Reading a minibinder interface on a phage tail assembly chaperone

The starting design is a 72-residue minibinder with three helices, modelled with its second helix lying against a tail assembly chaperone protein from an unclassified Caudoviricetes phage. Every structure and outcome here is computed by a prediction model, and none is measured at the bench.

Target sequence (possibly one domain of the protein): MGIGLGEVEIKLMNAAGELQPVTLKPSLRATKLLSRNEGGLMATAQQIMNLNLDTFVRVIDLGVGFTEKGKEGLDQRVYDTGLAELSAPLVRFVHILINGGKPPKDSGEVDDEGEAGGNS

Starting binder: MTLLEQFIAASRGIEERSDAIDLVFDIMIRFAEARAAALNSSDPSAAERLRSLARDYPEFSRLSDEWLREFD

Computed backbone of the complex, before any changes:
Amino acid sequence: MGIGLGEVEIKLMNAAGELQPVTLKPSLRATKLLSRNEGGLMATAQQIMNLNLDTFVRVIDLGVGFTEKGKEGLDQRVYDTGLAELSAPLVRFVHILINGGKPPKDSGEVDDEGEAGGNS
Amino acid sequence: MTLLEQFIAASRGIEERSDAIDLVFDIMIRFAEARAAALNSSDPSAAERLRSLARDYPEFSRLSDEWLREFD
Repeated sequence: MGIGLGEVEIKLMNAAGELQPVTLKPSLRATKLLSRNEGGLMATAQQIMNLNLDTFVRVIDLGVGFTEKGKEGLDQRVYDTGLAELSAPLVRFVHILINGGKPPKDSGEVDDEGEAGGNS
Repeated sequence: MTLLEQFIAASRGIEERSDAIDLVFDIMIRFAEARAAALNSSDPSAAERLRSLARDYPEFSRLSDEWLREFD
């Protein structure tokens, strides 16, 4: 597994038809380039939730840091893998970029009323 | 309503902006995971988890509406 702080592992289909682990690494460069989208990184997250293929490809490209040769056919690999399956890890990666490359605190609970709201 | 406006609405009752952003992303990730499960499974509980999320977070209705139609 070997992932570092703020890194996100995904699986991408390869030419042999096998799912292959790759790692998305947060970076200032990825943040800058994705922020150029209208609406910034929040719009990027929305586009991922709306299953925009081009956005998936761009986020993965910037997160992995593919060379020009290495990114050939990345759109096909993403399509073959499945956009729905890739959505959550990519949204997680965008969240990490918003946090400056740091994973979020585990404080995203929407409801913490267990002790206070036990009567309702 | 824009995604930003949805984030602001979903952050009701949270004082710090960073905590509100964390909550909104957690909700999006939960939607994304429920969607993937519903698309990959005939188990009705997967679709019900997506419906439950849509009920709990109506501020995210744009994210869920097209998906729920596919599971009716």

At one end of helix 2, binder Asp22 hydrogen-bonds to target His95, and Phe25 rests among the target's Met42, Ala45, Val91, Val94, His95 and Ile98. Binder Met28, Ile29 and Ala32 continue across a largely nonpolar surface that includes target Met49, Ala88 and Val91. Glu33, Arg35 and Asn40 add polar links to the target, and Trp67 reaches from helix 3 to target Leu51. Each step makes replacements in the binder and is compared with the parent sequence, the best design up to that point.

Step 1. What does p.Leu3Phe + p.Tyr57Glu do? Leu3 in helix 1 grazes target Met42 and Gln46, while Tyr57 in helix 3 has no steady target contact.

Result: The variant ranks lower and is dropped. Phe3 settles against target Gln46, binder Phe31 picks up target Met49, and Glu57 makes no lasting contact. The added contacts do not explain the decline.

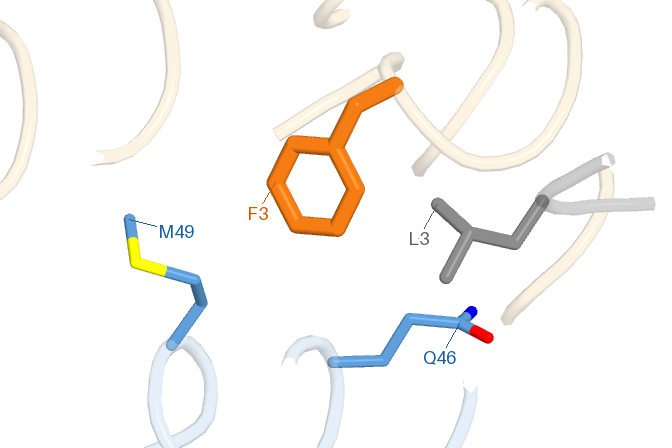
p.Leu3Phe near target Gln46 and Met49, with the old binder laid onto the new pose; in close-ups the old side chain is gray, the new one orange and target residues blue. These views use one predicted model apiece and draw its polar contacts as dashes; only those that persist from model to model count as bonds in the text.

Step 2. How does p.Ile29Leu + p.Ala32Leu fare? In helix 2, Ile29 lies on target Val91 and Arg92, and Ala32 on target Met49, Ser87 and Ala88.

Result: The modelled interface deteriorates. Leu29 adds target Ala88 and Leu32 adds Val91, but binder Glu33 and Ala36 lose their packing on target Ala88 and Ala84. Extra bulk in a snug spot may prop the helix away from the surface.

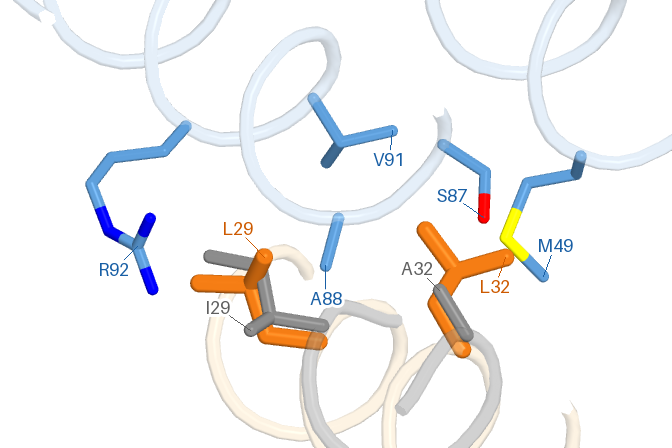
p.Ile29Leu and p.Ala32Leu with target Met49, Ser87, Ala88, Val91 and Arg92.

Step 3. What follows from p.Ala36Leu + p.Trp67Leu? Ala36 touches target Ala84, and Trp67 leans on target Leu51.

Result: The ranking is about level, so the parent sequence stays. Leu36 covers target Ala84 and Glu85, while Leu67 loses touch with the target and binder Asn40 gives up its hydrogen bond to Glu85. Gains and losses may cancel.

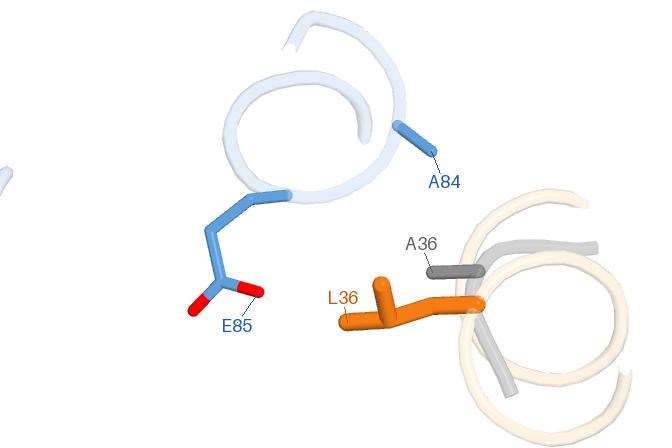
p.Ala36Leu beside target Ala84 and Glu85, with the old binder laid onto the new pose.

Step 4. What is the effect of p.Phe25Tyr + p.Asp26Leu + p.Arg35Leu? Phe25 fills the patch around target Met42 and His95, and Asp26 has no regular partner. Arg35 hydrogen-bonds to target Ser87 and the Met49 backbone and rests on Leu51.

Result: The predicted effect is negative. Tyr25 keeps the ring's contacts and bonds to the backbone of target Leu41, Leu26 brushes target Ser107, and Leu35 holds nothing steadily. Losing the arginine's reach and hydrogen bonds is a plausible cause, though it is not isolated.

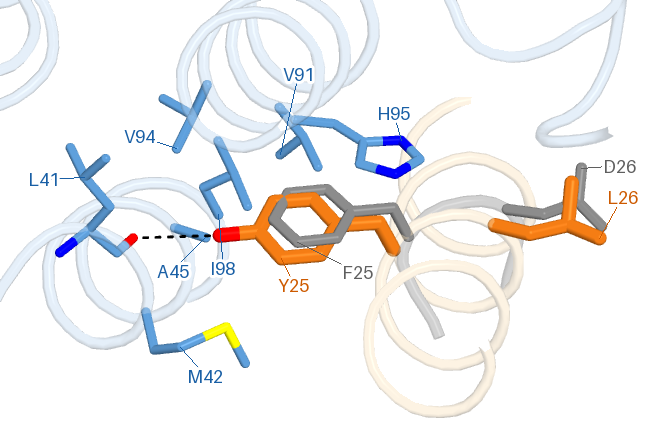
p.Phe25Tyr and p.Asp26Leu with target residues including Leu41, Met42, Val91, His95 and Ile98.

Step 5. Where does p.Asp22Asn + p.Tyr57Glu rank? Asp22 sits against target His95 and hydrogen-bonds to it; Tyr57 has no stable contact with the target.

Result: It ranks lower. Asn22 preserves both interactions with His95, Glu57 stays unengaged, and binder Phe31 again meets target Met49. The lost charge at position 22 could matter, but Glu57 is a suspect because step 1 shares it.

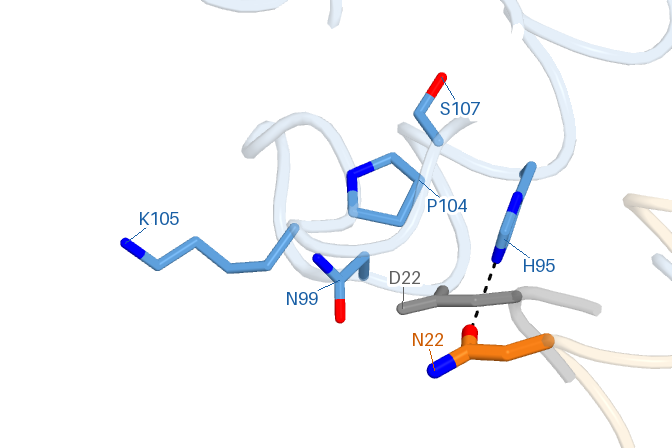
p.Asp22Asn with target His95, Asn99, Pro104, Lys105 and Ser107.

Step 6. What happens with p.Asp22Ser + p.Tyr57Phe, which alters the same His95 partner and the same helix 3 tyrosine?

Result: Predicted affinity is essentially unchanged, and the parent sequence is retained. Ser22 only skims target His95, and Phe57 has no steady contact. The charge and hydrogen bond at position 22 thus seem dispensable, which suggests that step 5 suffers from exchanging the ring at 57 for an acid.

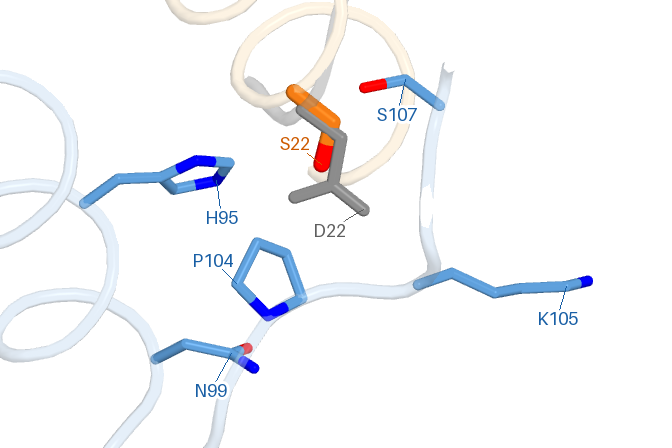
p.Asp22Ser with target His95, Asn99, Pro104, Lys105 and Ser107.

Step 7. How does the interface respond to p.Ile29Val + p.Ala36Val? Ile29 contacts target Val91 and Arg92, and Ala36 contacts target Ala84.

Result: The variant ranks about the same and is not kept. Val29 holds the same partners, Val36 extends to target Glu85, and binder Trp67 gains a hydrogen bond to the target's Met49 backbone. A smaller branched side chain appears adequate at position 29.

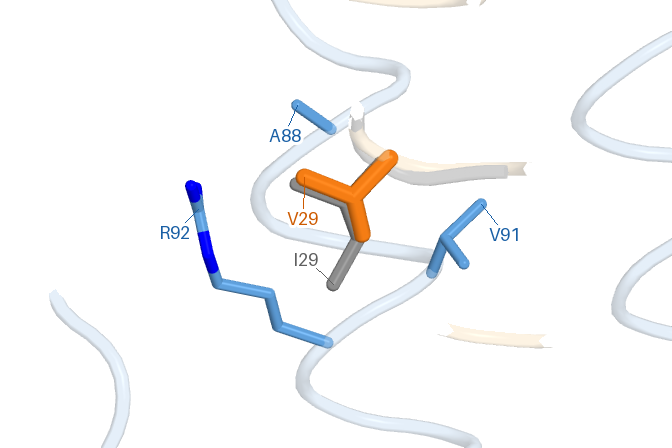
p.Ile29Val with target Ala88, Val91 and Arg92.

Step 8. What comes of p.Glu33Asn + p.Leu63Phe? Glu33 lies on target Ala88 and forms a salt bridge with Arg92. Leu63 in helix 3 lightly touches target Met49 and Asn50.

Result: The modelled interface improves, and this becomes the parent sequence. Phe63 packs against target Met49, whereas Asn33 loses the salt bridge and only grazes Ala88. Binder Arg35 also lets go of target Leu51 and Ser87. An aromatic ring suits methionine's flexible, sulfur-containing side chain and may outweigh these losses, although the replacements are not separated.

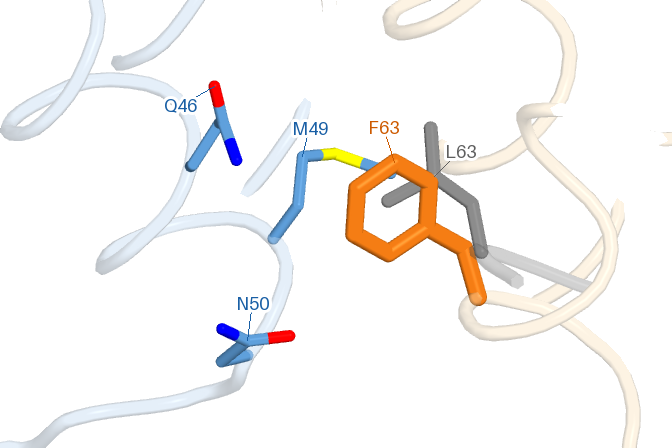
p.Leu63Phe with target Gln46, Met49 and Asn50.

Step 9. What does p.Leu4Trp + p.Phe25Leu bring? Leu4 in helix 1 touches target Met42, as does Phe25 within its broad patch.

Result: Predicted affinity falls. Trp4 still meets Met42, while Leu25 retains only target Met42 and His95. Either the bulky tryptophan or the reduced coverage could be responsible.

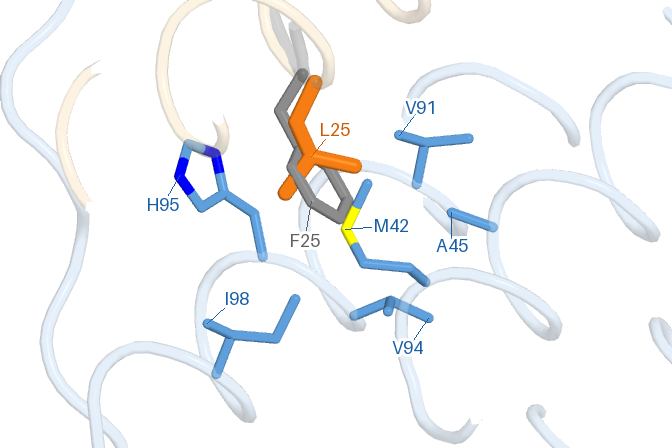
p.Phe25Leu with target Met42, Ala45, Val91, Val94, His95 and Ile98.

Step 10. How does p.Phe25Tyr + p.Ile29Tyr + p.Ala36Ser compare? Phe25 and Ile29 share target Val91 among their partners, and Ala36 now just brushes target Ala84 and Glu85.

Result: This combination ranks lower. Tyr25 bonds to the target's Leu41 backbone, Tyr29 lies on Ala88 and Arg92, and Ser36 remains marginal. Binder Arg35 regains target Leu51, but positions 25, 28 and 29 all lose target Val91. The tyrosines may crowd the helix off that nonpolar spot.

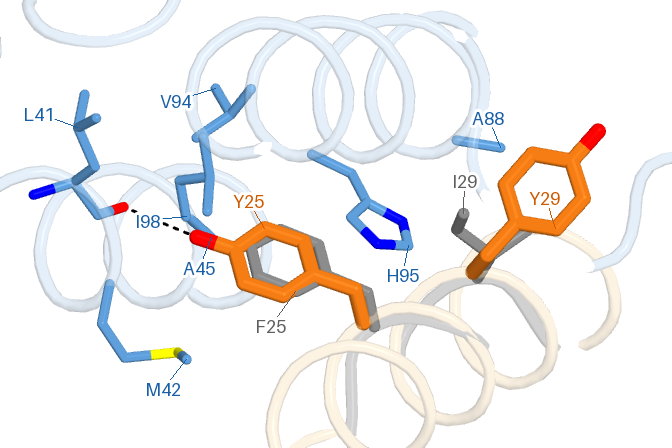
p.Phe25Tyr and p.Ile29Tyr with target residues including Leu41, Met42, Ala88 and His95.

Step 11. What is predicted for p.Phe25Arg + p.Arg30Tyr? Phe25 occupies the patch around target Met42 and Val91, while Arg30, also in helix 2, has no consistent target partner.

Result: The effect is strongly negative, and the binder can no longer be placed with confidence. Burying a charge among nonpolar side chains is costly, so Arg25 is a likely cause, but the loss of Arg30 may contribute.

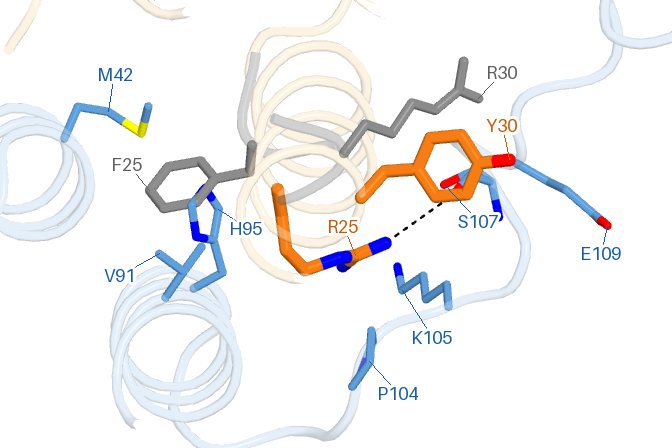
p.Phe25Arg and p.Arg30Tyr with target residues including Met42, Val91, His95 and Glu109.

Step 12. How does p.Phe25Leu + p.Ala36Leu turn out? The parent's Phe25 spans the target from Met42 to Ile98, and its Ala36 makes glancing contact with target Ala84 and Glu85.

Result: Predicted affinity rises, and both replacements are carried forward. Leu25 rests on target Met42 and His95, and Leu36 on Ala84 and Glu85. Binder Met28 gains target Gln46, while Asn40 loses its bond to Glu85. The longer side chain at 36 may seat that end of the helix better. Leucine is evidently acceptable at 25, casting suspicion on Trp4 in step 9.

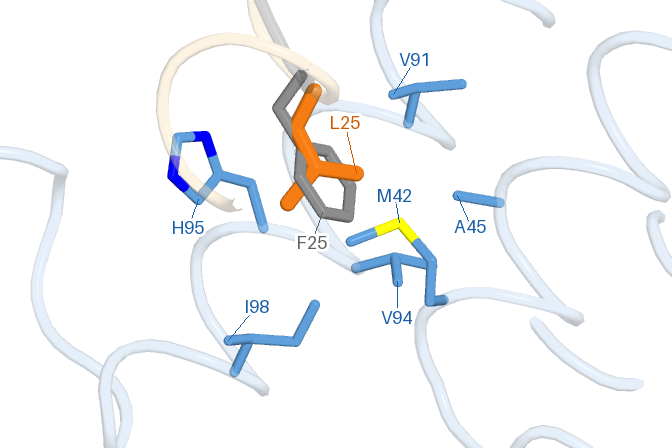
p.Phe25Leu with target Met42, Ala45, Val91, Val94, His95 and Ile98.

Step 13. What does p.Glu16Ser + p.Phe63Leu change? Glu16 is a loop residue with no steady target contact, and Phe63 rests on target Met49.

Result: The modelled interface deteriorates. Ser16 stays unengaged and Leu63 merely grazes target Asn50. Binder Arg35 recovers target Leu51 and Ser87, but Leu3 loses target Gln46 and Trp67 loses Leu51. Together with step 8, this suggests a benefit from phenylalanine at 63, though the loop replacement clouds the comparison.

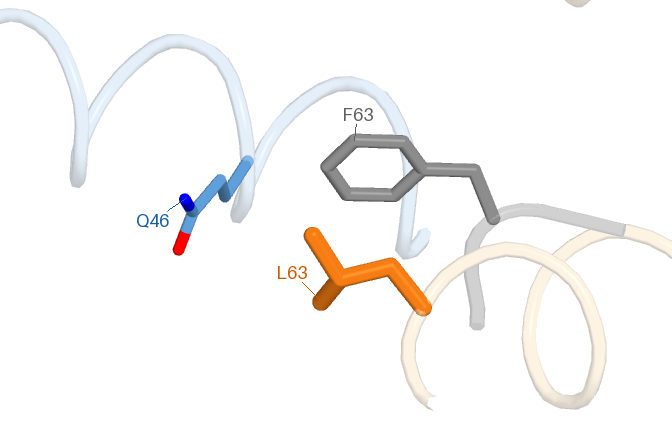
p.Phe63Leu near target Gln46, with the old binder laid onto the new pose.

Step 14. What about p.Ser11Ala + p.Ala47Pro? Neither Ser11 in helix 1 nor Ala47 in helix 3 holds a contact with the target.

Result: The variant ranks far lower. The new residues are equally unengaged, and binder Met28 loses target Gln46, which hardly accounts for such a fall. Proline lacks the backbone hydrogen used in helical bonding, so Pro47 may disturb the binder's fold.

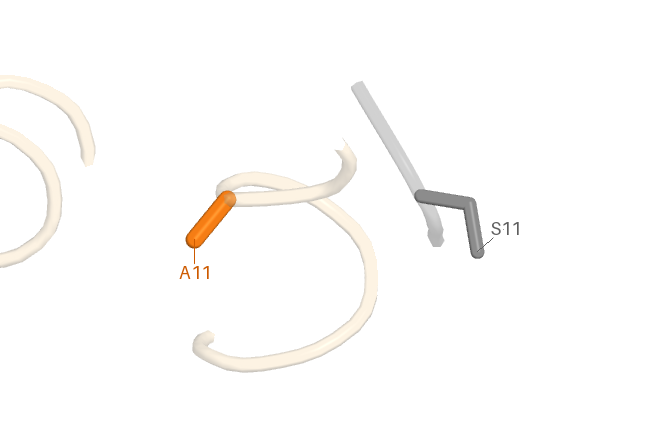
p.Ser11Ala, with the old binder laid onto the new pose and no target residue close enough to draw.

Step 15. What follows from p.Ile14Ala + p.Val24Ile + p.Pro58Glu? Val24 in helix 2 touches target Met42. Ile14 in a loop and Pro58 in helix 3 have no regular target partners.

Result: Predicted affinity rises sharply, giving a new parent sequence with a shifted pose. Ile24 stays on Met42, while Ala14 and Glu58 make no steady contact. Binder Ile21 gains target Ile98, and Arg35 regains Leu51 and Ser87. Binder Leu3, Phe63 and Trp67 release target Gln46, Met49 and Leu51, respectively. A larger side chain at 24 or removal of a helical proline could reseat the binder, but no single replacement can be credited.

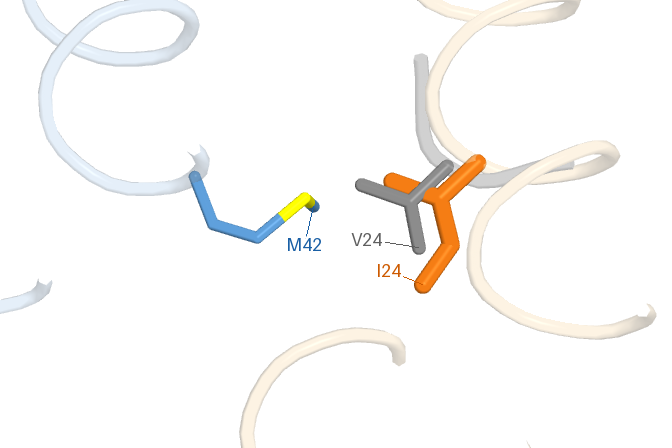
p.Val24Ile beside target Met42.

Step 16. How does p.Arg30Gln + p.Leu36Ala fare? Arg30 has no lasting target contact, and Leu36 covers target Ala84 and Glu85.

Result: The predicted effect is heavily negative, with no reliable pose. This design may depend on Leu36, although earlier ones are placed well with alanine there. Arg30 is also replaced in step 11, where the pose likewise fails, so it may have a role that target contacts do not reveal.

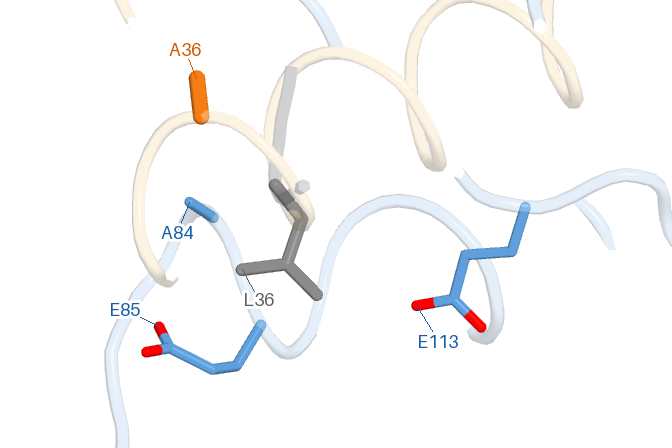
p.Leu36Ala with target Ala84, Glu85 and Glu113, the variant laid onto the earlier design's pose.

Step 17. What is the outcome of p.Met28Tyr + p.Asn33Arg? Met28 nestles among target Ala45, Gln46, Met49 and Val91, and Asn33 skims target Ala88.

Result: Predicted affinity falls. Tyr28 keeps those partners and hydrogen-bonds to Gln46, while binder Ser61 loses its own bond to that residue. Arg33 remains peripheral, and binder Ile21 and Leu68 gain target Met42. A rigid ring may fit less comfortably than methionine, or Arg33 may be unwelcome near target Arg92.

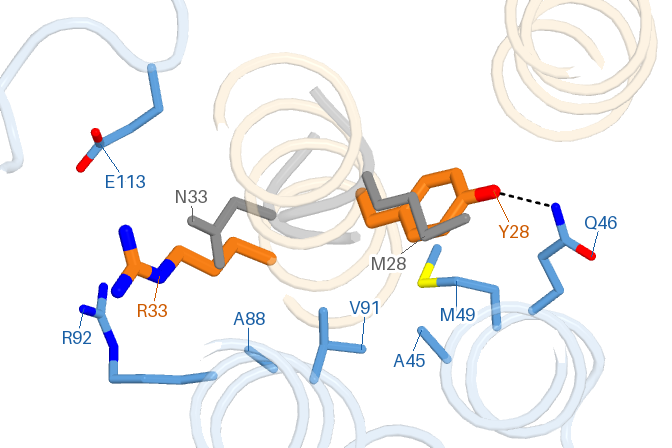
p.Met28Tyr and p.Asn33Arg with target residues including Gln46, Met49, Ala88 and Arg92.

Step 18. Where does p.Met28Ile + p.Leu36Met rank? Met28 bridges target Ala45, Gln46, Met49 and Val91, while Leu36 lies on target Ala84 and Glu85.

Result: It ranks below the parent sequence. Met36 retains its partners and binder Arg35 adds packing on target Met49, but Ile28 loses Ala45 and Gln46. The shorter, branched isoleucine probably cannot match methionine's reach.

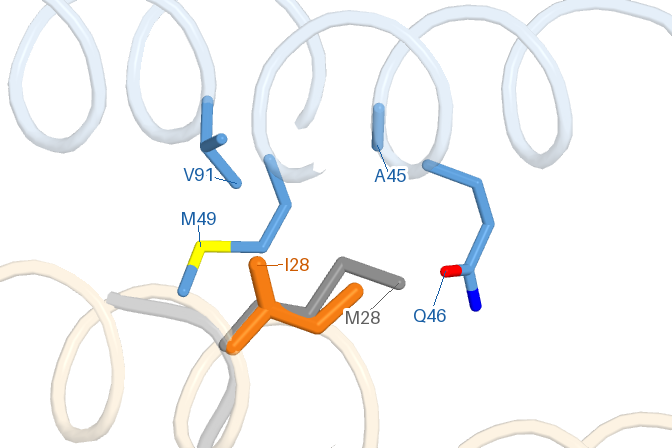
p.Met28Ile with target Ala45, Gln46, Met49 and Val91.

Step 19. What does p.Asn33Ser + p.Arg35Phe do? Asn33 brushes target Ala88. Arg35 lies on target Leu51 and hydrogen-bonds to Ser87 and the Met49 backbone.

Result: The modelled interface deteriorates and the pose moves. Ser33 is as marginal as the asparagine, and Phe35 finds no steady partner. As in step 4, the likely problem is a nonpolar side chain that cannot supply arginine's hydrogen bonds.

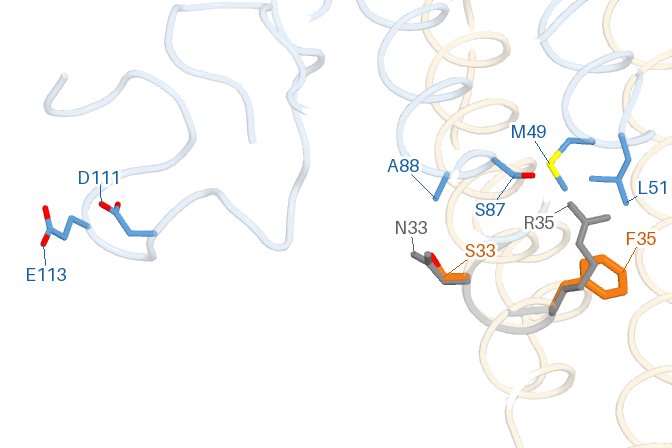
p.Asn33Ser and p.Arg35Phe with target residues including Met49, Leu51, Ser87 and Ala88.

The best design overall comes from step 15. It ranks far higher than the start, has a confidently predicted interface, and carries p.Ile14Ala + p.Val24Ile + p.Phe25Leu + p.Glu33Asn + p.Ala36Leu + p.Pro58Glu + p.Leu63Phe.

Final binder: MTLLEQFIAASRGAEERSDAIDLILDIMIRFANARLAALNSSDPSAAERLRSLARDYEEFSRFSDEWLREFD

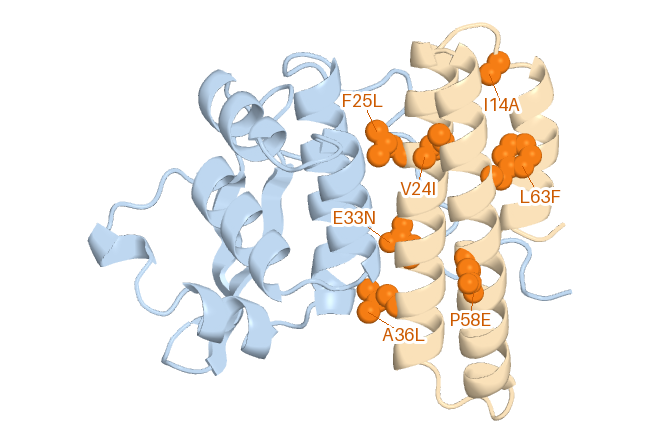
The whole final complex, with the target pale blue, the binder pale orange and side chains that differ from the start as orange spheres.

Against this target, the predictions favor a mostly nonpolar face on binder helix 2. Ile21, Ile24 and Leu25 cover target Ile98, Met42 and His95, with Asp22 adding a hydrogen bond to His95 that seems optional. A long, flexible Met28 reaches target Ala45, Gln46, Met49 and Val91. Position 29 suits isoleucine or valine against target Val91 and Arg92, position 32 appears best kept small, and Leu36 covers target Ala84 and Glu85. The main polar anchor is Arg35, bonded to target Ser87 and the Met49 backbone. From helix 3, Tyr57 and Ser61 hydrogen-bond to target Gln46, and Tyr57 also rests on Met49. Phe63 accompanies a gain but is not part of the final interface.

The predictions disfavor designs with a charge at 25, tyrosine at 25, 28 or 29, extra bulk at 32, a nonpolar residue at 35, glutamate at 57 or proline at 47, and they suggest caution in replacing Arg30. Because every step combines replacements, each of these preferences remains an inference.